The target is a nitroreductase domain-containing protein from Treponema.

Target sequence: MNFNDFLSLMKKRQSCRSFDYSKPVSKEDLVSILEAGRLSPSACNSQPYEVFVAQGEKAKIIADAKMGSFNKFIDDCNTFLVIAEDNYSLPAKIGSLIKKVDFKAIDIGILTANLVNAASALNLETCILGVFDEKRIQKLIERKKRIRLVIALGYPKEGYPLREKTRKDFDDNMHFLA

Starting minibinder sequence: GVEGMDKKQLYSHLRALNARVLSLMEELAEAVARGASEEEIKEIKRQTNETADQIDATMKVMYMRGYESFSPFEI

The predicted pose of the binder on its target:
């Protein structure tokens, strides 16, 4: 893979808001996406998360686990990845030294980026959800763990356009130190 | 309607809606913390949901025209 292929992948990944429920996501593709995500680095190689795949009736439960009217488009999505934060705590001595750093959030952010890019490499689209009914999802996965993100995953409806990314000017937030 | 808006108008409209829904979510959190009545909480939730529906409608027009857009509910 040359750099231009990698850059094309970065441009291809977008937030999908129009899914085709009728196009199933294969287990082979899901395993490939999860294996790519499993290669993510994490603090102390702790991998402080569990990832749950929901399809069929479980996906319908996730789609119904909305906070109010938020993200109604997920009703047409047939596959979700649920990212639960592991209950692991750093030892008290180490925790007092580095407690200001939310490594679990950082680790989950890295994992999520790799999952959604892997999905894009397989011509799937995603949307990363930050608002949902956490308690209903905890009940579904049978865990009391914090639910950090839910990823809607599937094929877009025909005619769903690829959108150009809108970003700040490079020099606004990218700096070379002399 | 949002279908009649141009690109600049759509982005301005969406920014205003996103600001409103964040303000309503903050208002809701404050009302819950101070033990506000069920009627007050229900009304804030109603306005929040109405604004969320307007965000969804605006974003739908935008993505069909190829414009990138966003809401506070996703990354």
């Amino acid at each position: 893979m040359n750099f231009n292929d990698f850059l094309s992948l970065m441009k291809k990944r977008q937030s999908c808001r129009s899914f085709d429920y009728s196009k199933p996501v294969s287990k082979e593709d899901l395993v490939s996406i999860l294996e790519a995500g499993r290669l993510s680095p994490s603090a102390c190689n702790s991998q402080p998360y569990e990832v749950f795949v929901a399809q069929g009736e479980k996906a319908k439960i996730i789609a119904d686990a909305k906070m109010g009217s938020f993200n109604k488009f997920i009703d047409d999505c047939n596959t979700f990845l649920v990212i639960a934060e592991d209950n692991y705590s750093l030892p008290a001595k180490i925790g007092s030294l580095i407690k200001k750093v939310d490594f679990k959030a950082i680790d989950i952010g890295i994992l999520t980026a790799n999952l959604v890019n892997a999905a894009s490499a397989l011509n799937l689209e995603t949307c990363i959800l930050g608002v949902f009914d956490e308690k209903r999802i905890q009940k579904l996965i049978e865990r009391k763990k914090r639910i950090r993100l839910v990823i809607a995953l599937g094929y877009p409806k025909e005619g769903y356009p690829l959108r150009e990314k809108t970003r700040k000017d490079f020099d606004d937030n990218m700096h070379f130190l002399a | 309607g949002v279908e009649g808006m141009d690109k600049k108008q759509l982005y301005s409209h969406l920014r205003a809606l996103n600001a409103r829904v964040l303000s309503l979510m903050e208002e809701l959190a404050e009302a819950v913390a101070r033990g506000a009545s069920e009627e007050e909480i229900k009304e804030i939730k109603r306005q929040t949901n109405e604004t969320a529906d307007q965000i969804d409608a605006t974003m739908k027009v935008m993505y069909m025209r190829g414009y990138e857009s966003f809401s506070p509910f996703e990354i």

The structures are predicted, and every verdict on binding is computed from their interfaces rather than measured.

Step 1 makes the change T48I in helix 2 of the binder, and predicted affinity falls. Both threonine and isoleucine rest against target F70, so the more hydrophobic side chain finds no new partner, and the contacts do not explain the loss. The starting design remains the current lead.

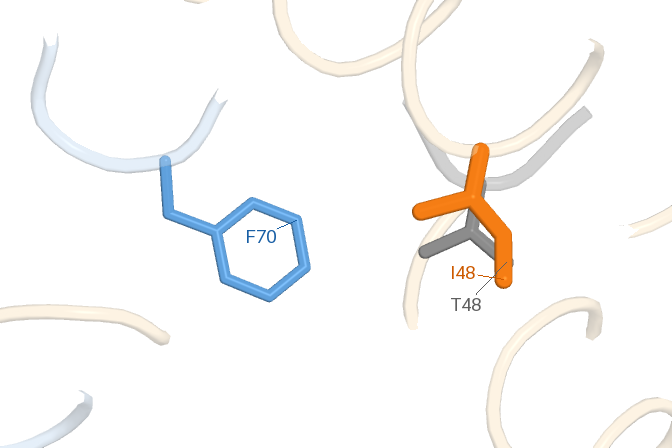
T48I beside target F70, with the old side chain in gray, the new one in orange and the target in blue. Here and below, any dashes link polar atoms that lie close in one sampled model; the discussion ignores those that don't recur across predictions.

Step 2 pairs Y67E with I75T in the binder's C-terminal loop, for a large predicted loss. Binder Y67 only grazes target R163, whereas binder I75 lies against target I128 and hydrogen bonds with it backbone to backbone. The variant cannot be placed reliably on the target. A smaller, polar threonine may weaken the I128 contact, but either change could be responsible, and neither is kept.

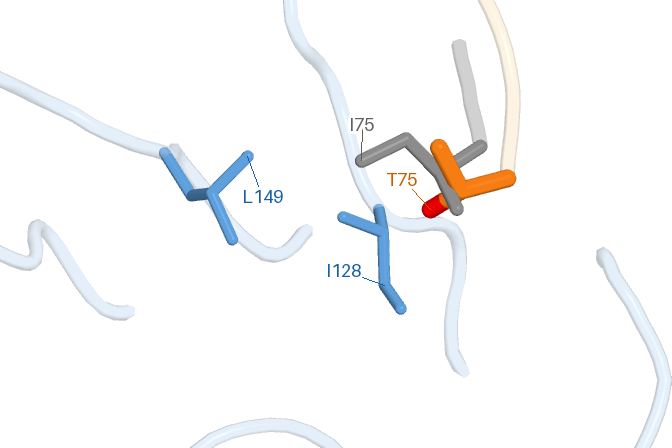
I75T with target I128 and L149.

Step 3, A52F in helix 2, is expected to reduce affinity sharply. The binder's alanine sits against target F70, and with phenylalanine there is no dependable model of the complex. A likely reading is that the space suits a methyl group and cannot take a ring. A52 stays.

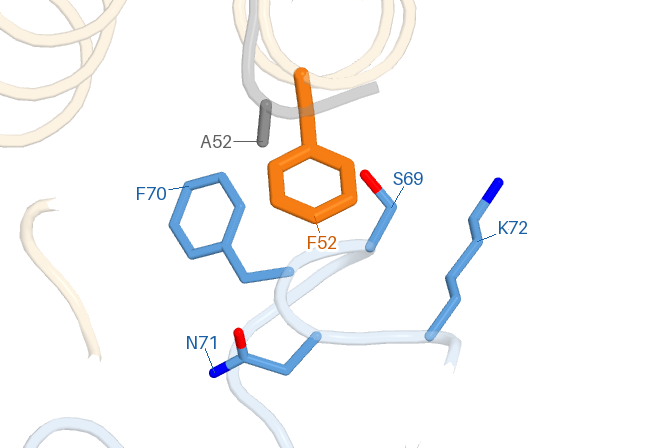
A52F with target S69, F70, N71 and K72.

Step 4 tries Y67D alone, and the design ranks far lower. An acid might seem a natural partner for target R163, which the binder's tyrosine just brushes, yet no convincing bound arrangement emerges. So light a contact does not explain the loss; perhaps the ring supports the binder's own loop. The change is dropped, and it suggests that Y67E could have contributed in step 2.

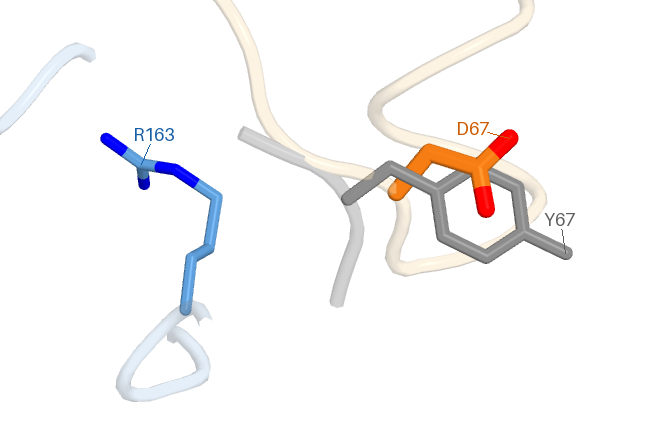
Y67D with target R163.

Step 5 combines the binder loop changes F70E and I75S, which are predicted to be severely damaging. Binder F70 has only a glancing contact with target R17, and binder I75 leans on target I128. The variant's placement is too uncertain to read new contacts. As in step 2, an aromatic residue and the terminal isoleucine give way to polar ones together, so their effects cannot be separated. Both changes are discarded.

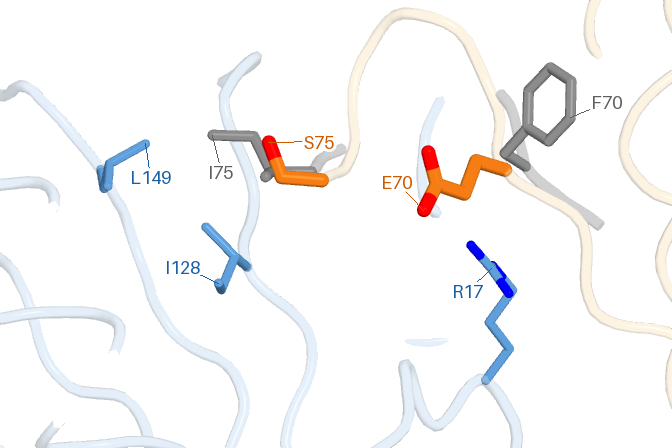
I75S and F70E with target R17, I128 and L149.

Step 6 introduces F73M and E74Q in the same loop, and predicted affinity rises. Binder M73 keeps the phenylalanine's contacts with target F70 and V131 and its backbone hydrogen bond to target G130, though the one to V131 goes. At binder position 74, a salt bridge to target R17 gives way to hydrogen bonds with target R17 and N71, and the glutamine touches target F73 as well as C127. An amide can both donate and accept hydrogen bonds, which may suit this site, but the flexible methionine could also be helping. The pair is carried forward in the current lead.

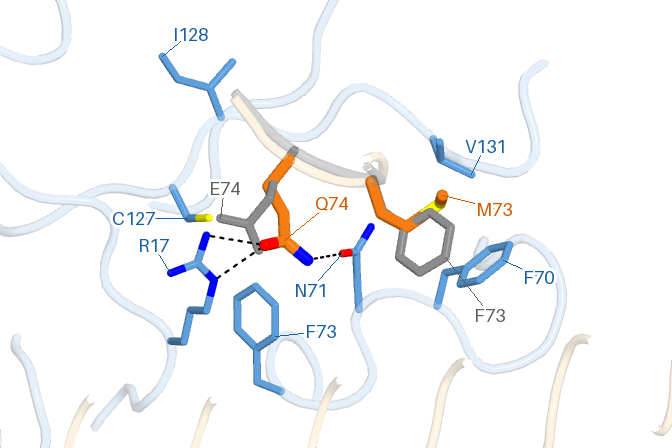
E74Q and F73M with target R17, F70, N71, F73, C127, I128 and V131.

Step 7 puts M59E and M64L into helix 2, giving a predicted loss. Binder E59 lies along target R17 as the methionine does and adds a salt bridge to it, while L64 loses the faint contacts of M64 with target G159 and P161. Elsewhere, binder S69 gains a hydrogen bond to target R17, and binder Q74 settles against target N71. Added contacts evidently do not guarantee a gain. The cost of stripping water from the glutamate, or the removal of M64, may outweigh them. Both methionines stay.

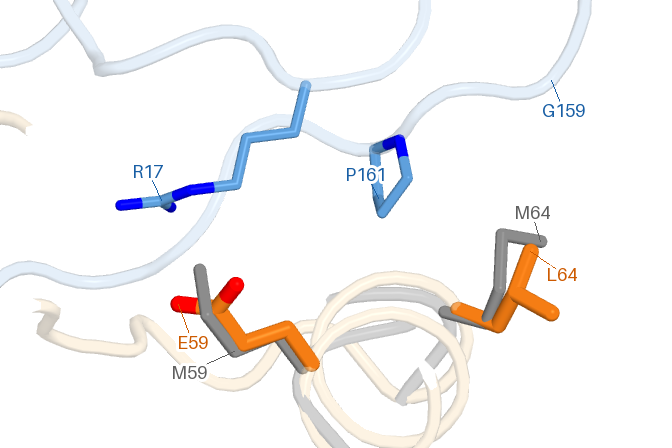
M59E and M64L with target R17, G159 and P161.

Step 8 tests A52H, and predicted affinity falls steeply. In the current lead, binder A52 nestles against target S69 and F70; with histidine, the binder has no trustworthy position on the target. This echoes A52F and supports the idea that there is little room here. The alanine is retained.

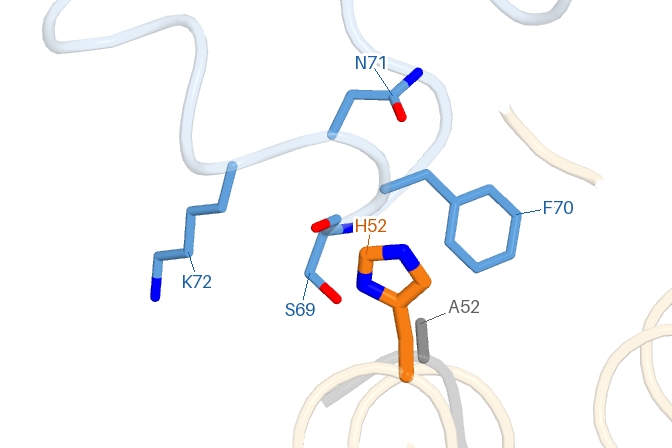
A52H with target S69, F70, N71 and K72.

Step 9, Y63L in helix 2, ranks lower than the current lead. The binder's tyrosine spreads across target R17, S18, Y160 and R163. Leucine keeps Y160 and R163 and picks up target P161, but no longer reaches R17 or S18. Giving up that side of a largely polar patch may account for the loss, and the change is not kept.

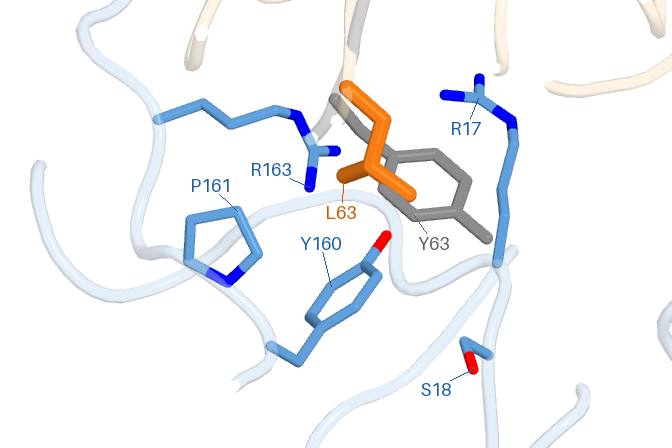
Y63L with target R17, S18, Y160, P161 and R163.

Step 10 makes Q74S, which is predicted to be tolerated, with about the same ranking. Serine still hydrogen bonds to target R17 and now touches target L129, but gives up the glutamine's contacts with target N71, F73 and C127. Meanwhile, binder M73 gains a backbone hydrogen bond to target N71. These exchanges seem to balance, and the current lead keeps Q74.

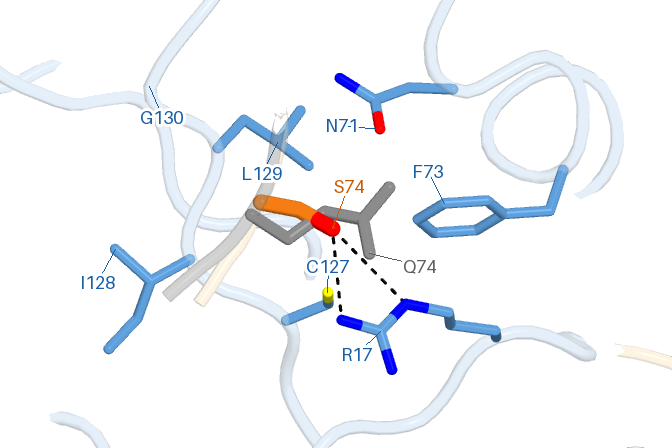
Q74S with target R17, N71, F73, C127, I128, L129 and G130.

Step 11 joins V21N in the binder's helix 1 to F70Q in its loop, and the result is a heavy predicted loss. Binder V21 is among the side chains around target F70, while binder F70 only skims target R17. No reliable complex is obtained for the variant. Asparagine may be a poor neighbour for the target's ring, although step 5 also removes binder F70 and fares similarly. Neither change is adopted.

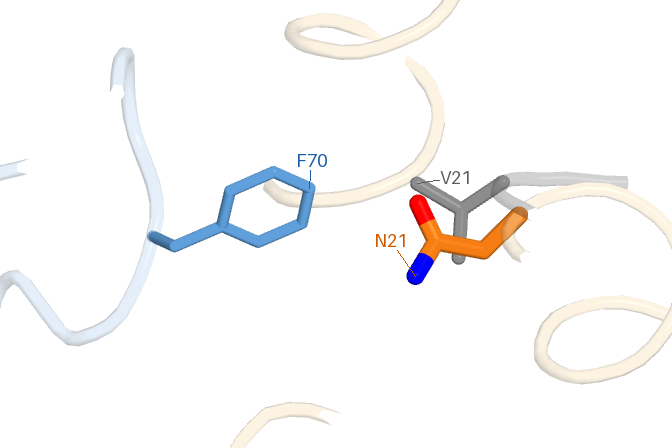
V21N with target F70.

Step 12 brings in M25L and Y63D, which together are expected to enhance affinity. In helix 1, binder L25 meets target F70 just as the methionine does. Binder D63 forms salt bridges with target R17 and R163 and a hydrogen bond with target Y160, and neighbouring binder M64 now rests on target P161. Unlike the leucine of step 9, aspartate complements the positive charge of this patch. That makes it the more plausible source of the gain, though neither change is tested alone. Both enter the current lead.

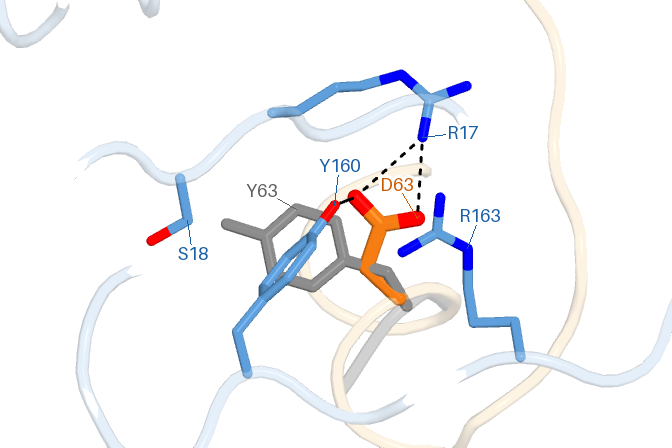
Y63D with target R17, S18, Y160 and R163.

Step 13 places S69W and I75W in the binder loop, leaving predicted affinity essentially level. The backbone hydrogen bonds survive, from binder position 69 to target R17 and from position 75 to target S15 and I128, as bonds that need no particular side chain often do. Binder W75 extends beyond target I128 to G130 and L149, and binder F70 now meets target S15. Binder M73 moves its packing from target F70 to G130, and binder Q74 loses target F73. The loop appears to make room for the bulk at no net benefit, so the current lead is unchanged.

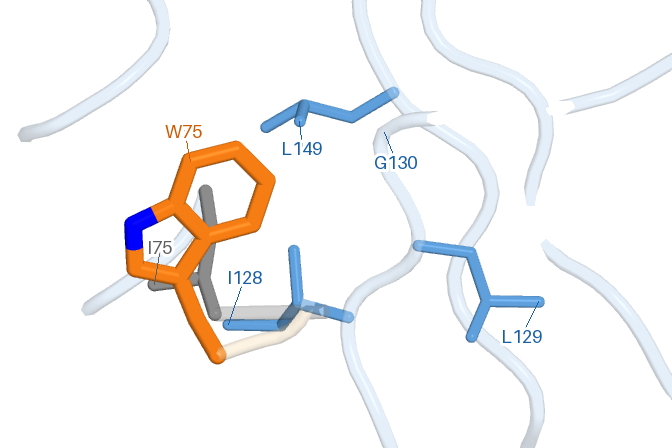
I75W with target I128, L129, G130 and L149.

Step 14 applies A52H with Y67Q, and the design ranks much lower. Binder H52 stays against target F70 and hydrogen bonds to the backbone of target S69, but binder N49 loses its own bond to that backbone. Binder Q67, like the tyrosine, hardly reaches target R163. Histidine may be displacing N49, consistent with crowding at position 52, though removing Y67 could also matter. Both changes are set aside.

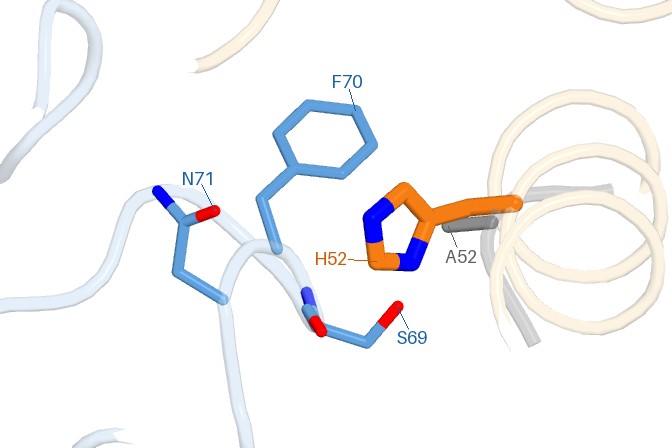
A52H with target S69, F70 and N71.

Step 15 makes the binder loop change S71T, for a predicted gain. Neither serine nor threonine has a persistent contact with the target, so the interface offers no direct explanation. The branched threonine might steady the loop, but that is conjecture. T71 becomes part of the current lead.

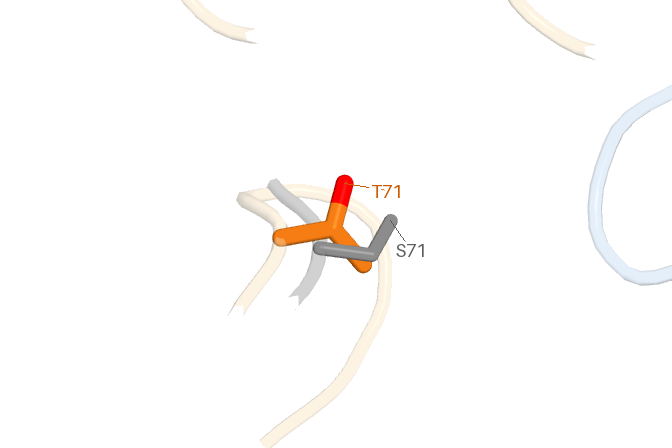
S71T, with no target residue close enough to be drawn.

Step 16 couples L25Y with Q74D, and the pair is predicted to be strongly damaging. Binder Y25 touches target M67 in place of F70, leaving the cluster around that ring. Binder D74 makes a salt bridge to target R17 and contacts target C127 and L129, but lacks the glutamine's links to target N71 and F73. Binder S69 also gains a hydrogen bond to target R17. Serine gives up the same links without penalty in step 10, so the tyrosine or the new negative charge is a likelier cause than those links alone. Neither change is kept.

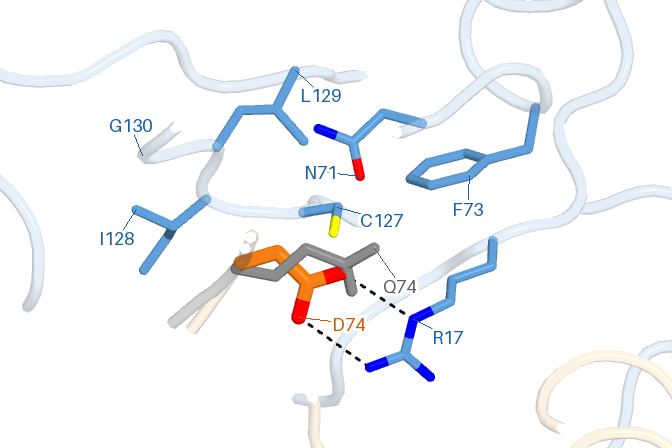
Q74D with target R17, N71, F73, C127, I128, L129 and G130.

The best design overall is the one from step 15, carrying M25L, Y63D, S71T, F73M and E74Q. It ranks far higher than the start, and its interface is predicted with confidence.

Final sequence: GVEGMDKKQLYSHLRALNARVLSLLEELAEAVARGASEEEIKEIKRQTNETADQIDATMKVMDMRGYESFTPMQI

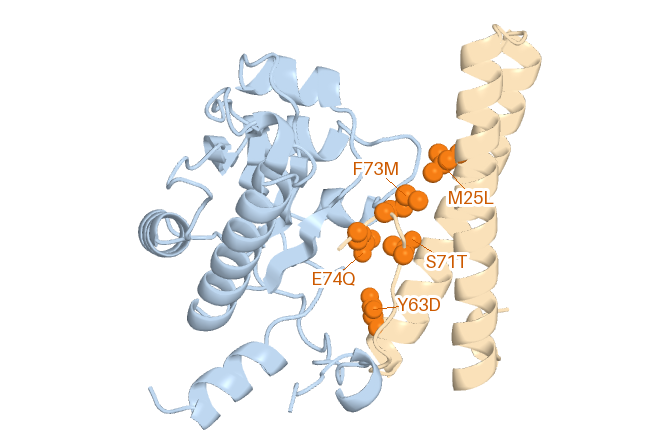
The whole final complex, with the target in pale blue, the binder in pale orange and the side chains that differ from the start as orange spheres.

The predictions favor a binder that surrounds target F70 with small or aliphatic side chains, here V21, L25, T48, A52 and M73. Position 52 does best as alanine, since phenylalanine and histidine each bring a large predicted loss, and threonine is preferred to isoleucine at 48. Asparagine at 21 and tyrosine at 25 look unfavorable, though each appears only in a pair. At the edge of this cluster, binder N49 hydrogen bonds to the backbone of target S69, and binder D53 pairs with target K72.

Against target R17, Y160 and R163, the favored design offers an aspartate at binder position 63, which arrives together with L25; leucine at 63 is disfavored. Binder E68 adds a salt bridge to target R167. Acids near these arginines are not always welcome, however: binder M59 and M64 rank above the E59 and L64 pair, and every variant that replaces binder Y67 or F70 with an acid or an amide ranks far lower, despite how lightly those rings touch the target.

Finally, the predictions favor a binder tail that hydrogen bonds to the backbone of target I128 and G130. It carries threonine at 71, methionine at 73, a neutral hydrogen-bonding residue such as glutamine or serine at 74, and a hydrophobic residue at 75, where isoleucine serves and tryptophan appears tolerated. Aspartate at 74 and small polar residues at 75 are best avoided, although the evidence against them comes only from paired changes.